User: What is the target, and where is the site?

Advisor: It is a DUF2188 domain-containing protein from an unclassified Sphingomonas, possibly just one domain. The site spans a helical surface and neighbouring strands and loops.

User: The target sequence is: MGQALYYVVSDDGRWKVRHSGADYPYLTRPMALSAAIDAAHSSGSRGHEAEVLVQDEGGAWHTEWAYGRDPYPPED

The starting nanobody is: QVQLVESGGGLVQPGGRLRLSCAASGFTSNVFIVQWYRQSPGTERELVAAILIGNGRADYGDSVKGRFTISRDNAKTTVYLEMNSLKPEDTATYYCSAIQALRRYWGRGTQVTVSS

Predicted structure:
């Protein structure tokens, strides 16, 4: 099965989850991250390789949560 | 699968208070977000409040912070928006929205009118 990638994106303090070329807005980073993990968990449960990615300060993307690697619901 | 029914809107004087309810079904699983939006004629829809159903974390837009409180009942079937110190600029149609696996569901909306 294919990958399901969920990007937590910030534009001027506006938080979004980006997936399959679409953006889903959220009030805060924790809300966006929670929504991304929820979606990734759903995709992973259906057999996709699902990951949530965030940017570090240098702009590089890193996996913050991955189905099969990290618990659901996420711990602190 | 998620259904949302809003209630509690109405006409109120400035400085008054209202409590909106969003009766939801199908959101008792996993991490789940419920949001309140509002829209006045001639404006874009504004996201005013959000709550994570699983743990109760709440966040607010700047225009309502300190005046509005979003909460959920113990059964996690109803989300509330307590609106205090209402102003004429709070006049809008208020929509409950729920997100599960990035799929968005909308209620029909409830009208709040703040006028003398």
């Amino acid at each position: 099965m294919g990958q399901a990638l969920y990007y937590v994106v910030s534009d001027d303090g506006r938080w979004k989850v980006r997936h399959s070329g679409a953006d889903y807005p959220y009030l805060t980073r924790p809300m966006a991250l929670s929504a991304a993990i929820d979606a990734a968990h759903s995709s992973g449960s259906r057999g996709h390789e699902a990951e949530v990615l965030v940017q570090d300060e240098g702009g590089a993307w890193h996996t913050e949560w991955a189905y099969g690697r990290d618990p659901y619901p996420p711990e602190d | 699968q998620v259904q949302l029914v809003e209630s509690g809107g109405g006409l109120v004087q400035p400085g008054g208070r209202l409590r909106l309810s969003c009766a939801a079904s199908g959101f008792t699983s996993n991490v789940f977000i419920v949001q309140w939006y509002r829209q006045s004629p001639g404006t874009e829809r504004e996201l005013v409040a959000a709550i994570l159903i699983g743990n109760g974390r709440a966040d607010y837009g700047d225009s309502v912070k300190g005046r509005f409180t979003i909460s959920r009942d113990n059964a996690k079937t109803t989300v509330y928006l307590e609106m205090n110190s209402l102003k004429p600029e709070d006049t809008a149609t208020y929509y409950c929205s729920a997100i599960q696996a990035l799929r968005r569901y909308w209620g029909r909306g409830t009208q709040v009118t703040v006028s003398s």

How should I read the edits?

Advisor: Edited residues belong to the binder, and their partners to the target. Numbering is sequential along each chain, not by an antibody scheme. All structures and outcomes are computed, not measured. Each variant is built on and compared with the current lead, initially the starting nanobody.

User: In CDR3, Leu102 packs against target Tyr6, Val17, His19, Tyr24, Ala35 and Ala39. Quick check on p.Leu102Tyr: predicted gain, loss or wash?

Advisor: Loss. No reliable pose emerges. Tyrosine may be too bulky for this pocket.

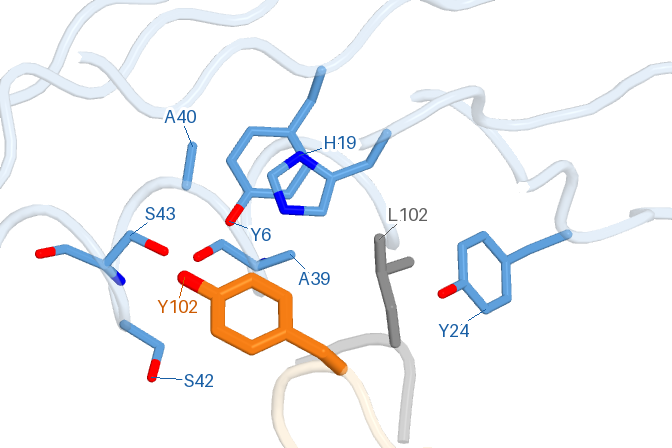
p.Leu102Tyr overlaid on the earlier pose near target Tyr6, His19 and Tyr24, with the old side chain gray, the new orange and the target blue. Dashes in these pictures mark polar contacts in a single prediction; the text counts only contacts that most of the models share.

User: Val31 in CDR1 grazes target Ser34, Asp38, Tyr72 and Pro73. In CDR3, Ile99 rests on Tyr26 and Gln100 brushes Asp38. Say whether p.Val31Leu + p.Ile99Phe + p.Gln100Asn hurts or helps predicted binding.

Advisor: It hurts, and the pose is uncertain. Phenylalanine might crowd target Tyr26, but the edits cannot be separated.

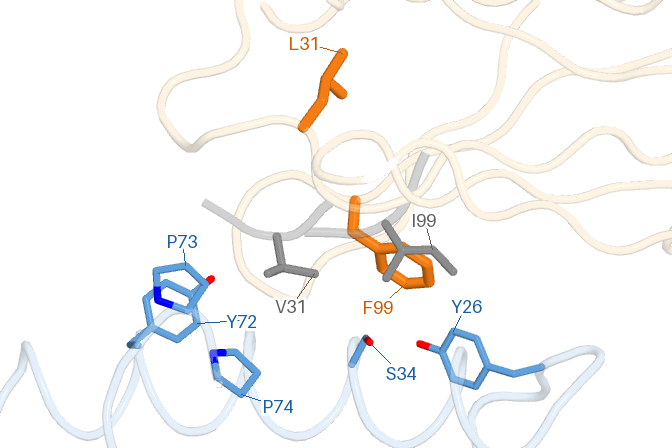
p.Ile99Phe + p.Val31Leu overlaid on the earlier pose near target Tyr26 and Tyr72.

User: Is p.Ile99Val + p.Gln100Gly + p.Arg104Ser likely to hurt? Besides those CDR3 contacts, Arg104 skims target Pro25.

Advisor: Yes, the predicted loss is large, with no dependable pose. Smaller side chains may sacrifice packing, and glycine may loosen the loop.

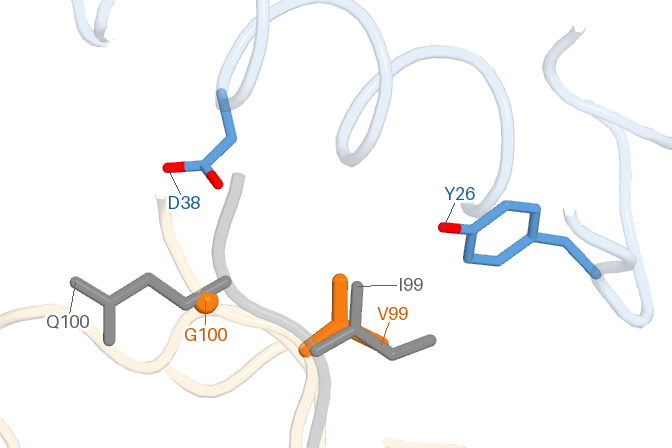
p.Ile99Val + p.Gln100Gly overlaid on the earlier pose near target Tyr26 and Asp38.

User: Ile33 in CDR1 lies against target Tyr26 and Met31. For p.Ile33Val: gain, loss or wash?

Advisor: A predicted loss, without a trustworthy pose. In this setting, dropping a methyl group may weaken hydrophobic packing.

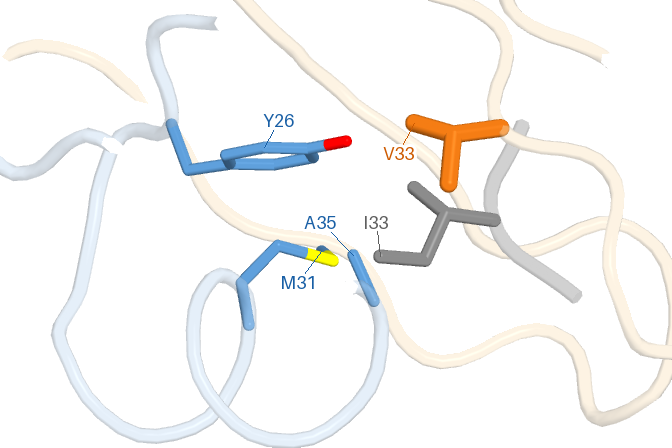
p.Ile33Val beside target Tyr26 and Met31.

User: In CDR2, Arg57 packs on target Pro30, while Asp59 contacts Leu27, Thr28 and Met31 and hydrogen-bonds to Thr28. Say whether p.Val31Glu + p.Arg57Val + p.Asp59Ala hurts or helps.

Advisor: Neither: predicted binding is about the same, so the starting design stays. Glu31 packs on target Tyr72 and Pro73, Val57 grazes Met31, and Ala59 keeps Leu27 and Met31. Binder Leu102 loses target Ala35. The new packing may offset the missing hydrogen bond.

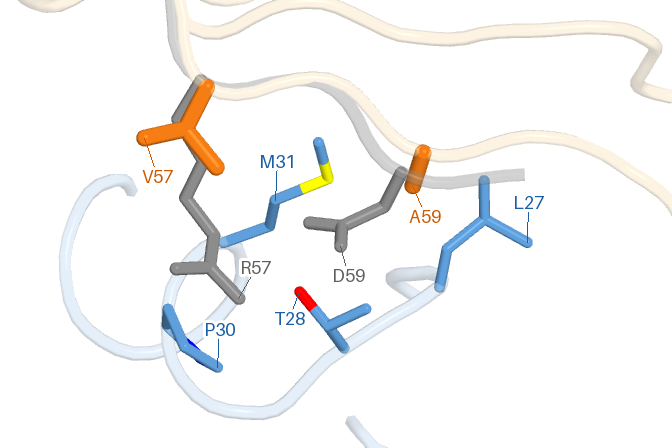
p.Asp59Ala + p.Arg57Val beside target Thr28, Pro30 and Met31.

User: Is p.Asp59Phe + p.Ile99Asp + p.Leu102Ile likely to hurt the contacts at target Thr28, Tyr26 and the Tyr6 pocket?

Advisor: Yes, predicted binding falls and the placement is unclear. Burying a charge against target Tyr26 is one possible cost.

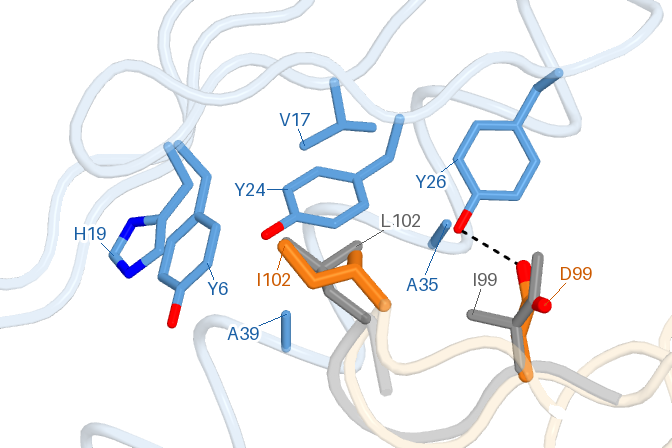
p.Leu102Ile + p.Ile99Asp beside target Tyr6, Tyr24 and Tyr26.

User: Take the light contact near target Tyr72, the Tyr26 and Met31 patch, and that pocket again. For p.Val31Lys + p.Ile33Val + p.Leu102Thr: gain, loss or wash?

Advisor: A large predicted gain, making this the current lead. Lys31 packs on target Tyr72, and Val33 keeps Tyr26. Thr102 contacts Tyr6, His19 and Tyr24, with a backbone hydrogen bond to Tyr24.

Elsewhere, binder Gln35 bonds to the backbone of target Pro25, framework Leu47 reaches Tyr26, and Ile99 reaches Tyr24. Binder Leu52 loses target Ser34, and Ala101 loses its backbone bond to Asp38. The nanobody seems to settle toward the Tyr24 strand. No single edit earns the credit, and Val33, unfavorable alone, apparently depends on its company.

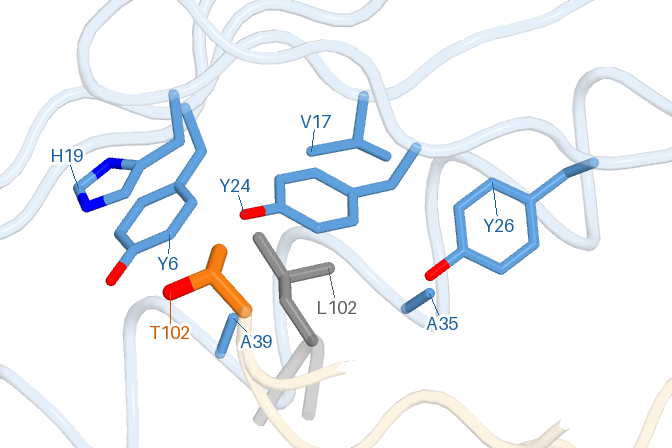
p.Leu102Thr beside target Tyr6, His19 and Tyr24.

User: Gly54 in CDR2 has no consistent partner. Say whether p.Gly54Arg hurts or helps.

Advisor: It helps greatly in the prediction and joins the current lead. Arg54 packs against target Asp38, forms a salt bridge with it and hydrogen-bonds to Tyr72. Binder Lys31 gains hydrogen bonds to target His41 and Ser42, and Val33 regains Met31 as Ala50 loses it. The long, positive side chain probably anchors CDR2 to an acid that glycine cannot reach.

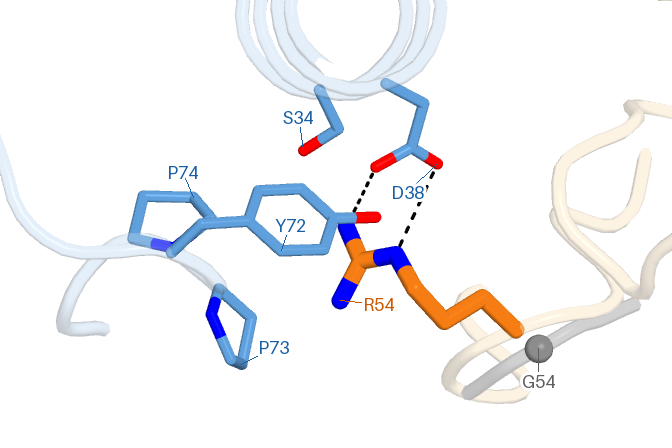
p.Gly54Arg beside target Asp38 and Tyr72.

User: Leu52 in CDR2 rests on target Met31, Arg54 pairs with Asp38, and Asp59 bonds to Thr28. Is p.Leu52Met + p.Arg54Tyr + p.Asp59Glu likely to hurt?

Advisor: Yes, predicted binding drops sharply, leaving no reliable pose. Tyrosine cannot form the salt bridge, and glutamate may overshoot target Thr28.

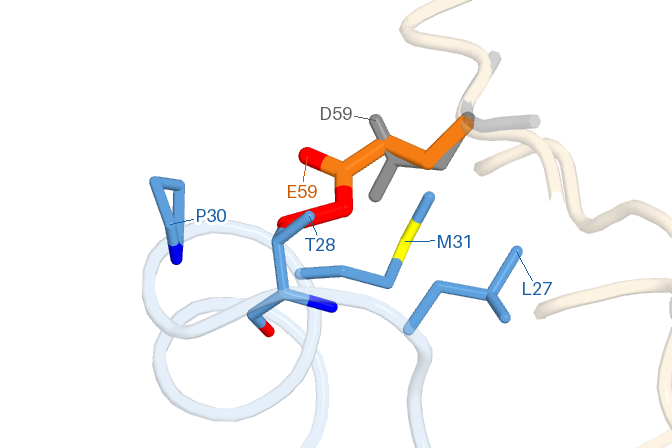
p.Asp59Glu beside target Leu27, Thr28 and Met31.

User: Arg104 now packs on target Pro25. Changing it along with the partners of Asp38 and Thr28, is p.Arg54Gln + p.Asp59Val + p.Arg104Tyr a gain, loss or wash?

Advisor: A large predicted loss, with the pose unresolved. Glutamine is polar but uncharged, so the missing salt bridge is again a suspect.

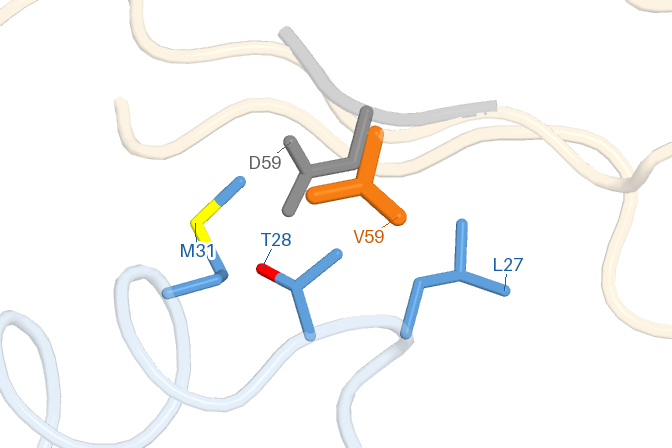
p.Asp59Val overlaid on the earlier pose near target Leu27, Thr28 and Met31.

User: Lys31 contacts target Asp38, Tyr72, His41 and Ser42; Thr102 holds His19 and Tyr24; Arg104 meets Pro25. Say whether p.Lys31Thr + p.Thr102Leu + p.Arg104Leu hurts or helps.

Advisor: It hurts predicted binding badly. Thr31 keeps only target Asp38, Leu104 has no lasting contact, and binder Arg54 loses its packing on Asp38. Leu102 fills more of the pocket and retains the backbone bond to target Tyr24, so that bond does not require threonine. The extra packing apparently cannot repay the losses elsewhere.

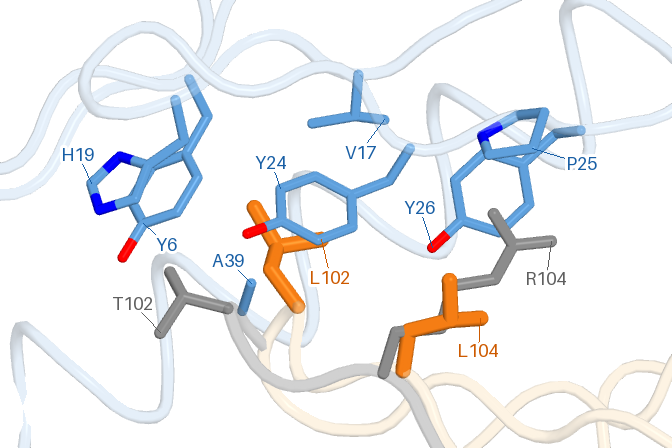
p.Thr102Leu + p.Arg104Leu beside target His19, Tyr24 and Pro25.

User: Leu52 contacts target Met31, Ala58 in CDR2 has no regular partner, and Ala101 in CDR3 brushes Ala39. Is p.Leu52Asn + p.Ala58Thr + p.Ala101Asp likely to hurt?

Advisor: No, it should help, and it becomes the current lead. Asn52 keeps target Met31 and hydrogen-bonds to Ser34, Asp101 bonds to Ser42, and Thr58 grazes Met31. Pairing polar groups with the helix's serines plausibly explains the predicted gain, though no edit is isolated.

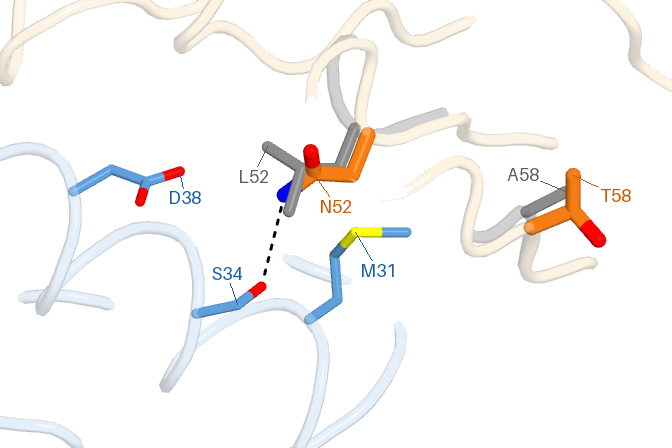
p.Leu52Asn + p.Ala58Thr beside target Met31 and Ser34.

User: Lys31 bonds to target His41 and Ser42, Arg54 pairs with Asp38, and Thr58 skims Met31. For p.Lys31Val + p.Arg54Gly + p.Thr58Ala: gain, loss or wash?

Advisor: A large predicted loss, with no convincing pose. These reversions remove two positive charges near target Asp38, probably unfastening that side.

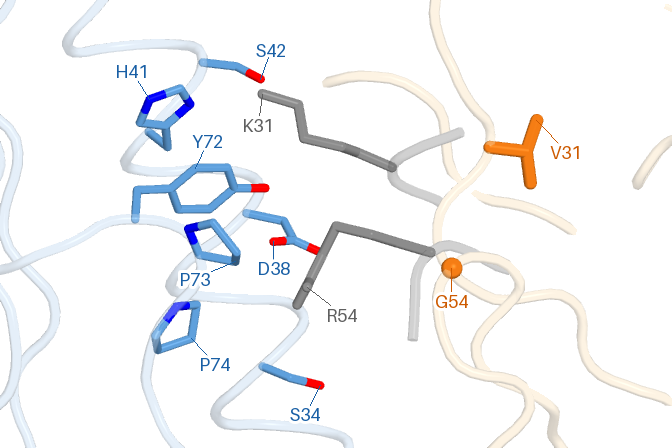
p.Lys31Val + p.Arg54Gly overlaid on the earlier pose near target Asp38, His41 and Ser42.

User: Gln35 in CDR1 bonds to the backbone of target Pro25, Arg57 covers Pro30 and Met31, and Asp59 bonds to Thr28. Say whether p.Gln35Trp + p.Arg57Ile + p.Asp59Phe hurts or helps.

Advisor: It hurts predicted binding severely, and the placement is uncertain. Two large rings replace hydrogen-bonding side chains and may not fit.

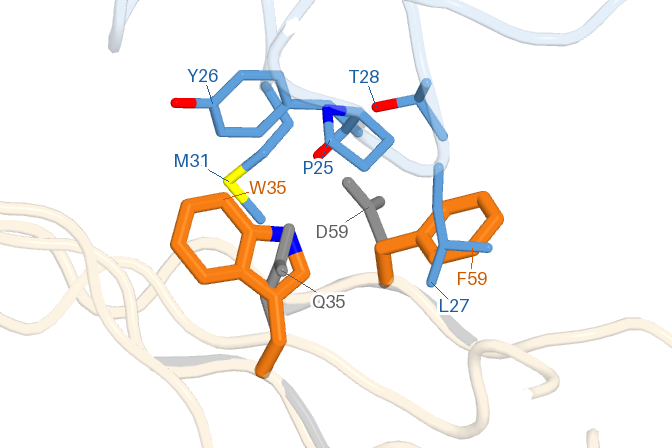
p.Asp59Phe + p.Gln35Trp overlaid on the earlier pose near target Pro25 and Thr28.

User: Ala50 in CDR2 lightly touches target Leu27 and Met31. Changing it with the partners of Pro25 and Thr28, is p.Gln35Tyr + p.Ala50Tyr + p.Asp59Asn likely to hurt?

Advisor: Yes, the predicted drop is large, and no firm pose appears. The tyrosines may crowd a closely fitted surface.

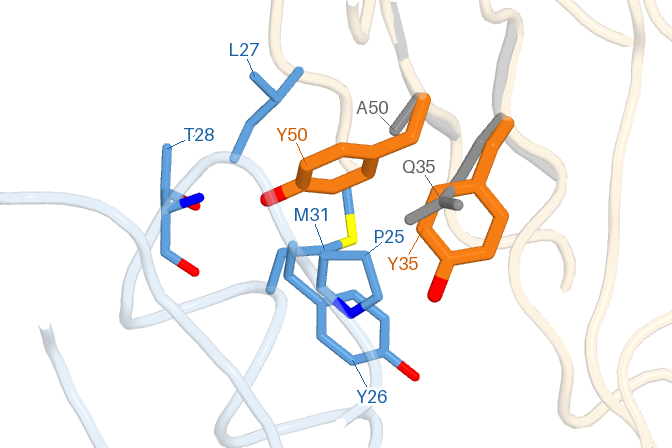
p.Ala50Tyr + p.Gln35Tyr overlaid on the earlier pose near target Pro25, Leu27 and Met31.

User: Arg54, Asp59 and Asp101 engage target Asp38, Thr28 and Ser42, respectively. For p.Arg54Phe + p.Asp59Asn + p.Asp101Ser: gain, loss or wash?

Advisor: A large predicted loss, without a reliable pose. Losing the salt bridge is a likely contributor, as every variant replacing Arg54 fares far worse, though always alongside other edits.

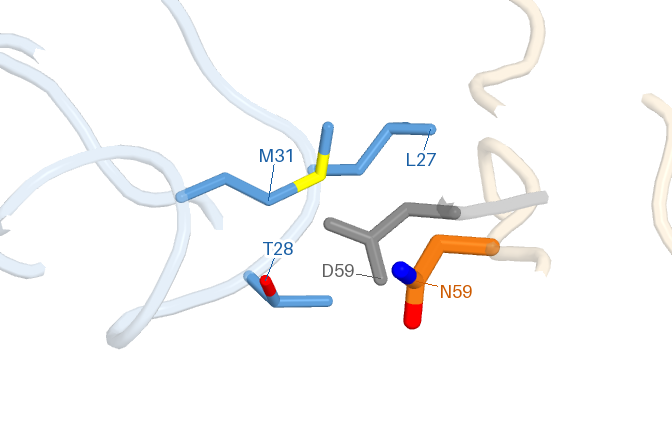
p.Asp59Asn beside target Leu27, Thr28 and Met31.

User: Which design is best overall?

Advisor: The current lead, carrying p.Val31Lys + p.Ile33Val + p.Leu52Asn + p.Gly54Arg + p.Ala58Thr + p.Ala101Asp + p.Leu102Thr. Its interface is confidently modelled, and it is predicted to bind far better than the start.

Its sequence is: QVQLVESGGGLVQPGGRLRLSCAASGFTSNKFVVQWYRQSPGTERELVAAINIRNGRTDYGDSVKGRFTISRDNAKTTVYLEMNSLKPEDTATYYCSAIQDTRRYWGRGTQVTVSS

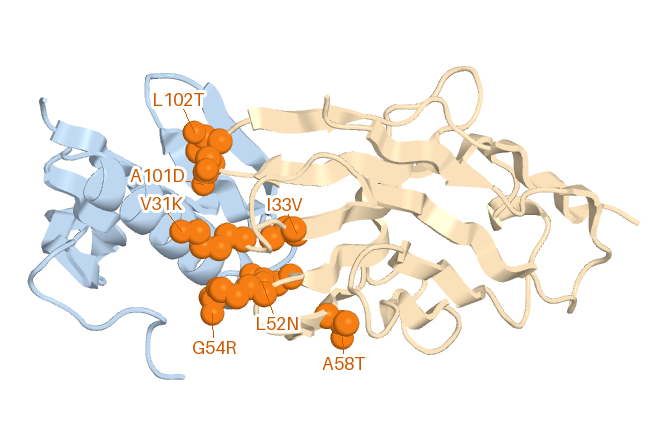
The whole final complex, target pale blue and binder pale orange, with side chains that differ from the start as orange spheres.

User: What does this target want from a binder?

Advisor: The predictions most clearly favor arginine at binder position 54, opposite target Asp38. Along the same helix, they favor Lys31 reaching target His41 and Ser42, and short polar side chains at binder 52 and 101 for Ser34 and Ser42, although these arrive in combinations.

They also favor aliphatic residues at binder 33, 47 and 99 around target Tyr26, Gln35 bonding to Pro25, and a compact residue at 102 with its backbone against Tyr24. Binder Arg57 and Arg104 cover target Pro30 and Pro25. Asp59 suits target Thr28, though alanine is tolerated in one combination.

They argue against removing Arg54 or putting tyrosine at 102 and, less certainly, against aromatic rings at binder 35, 50, 59 or 99.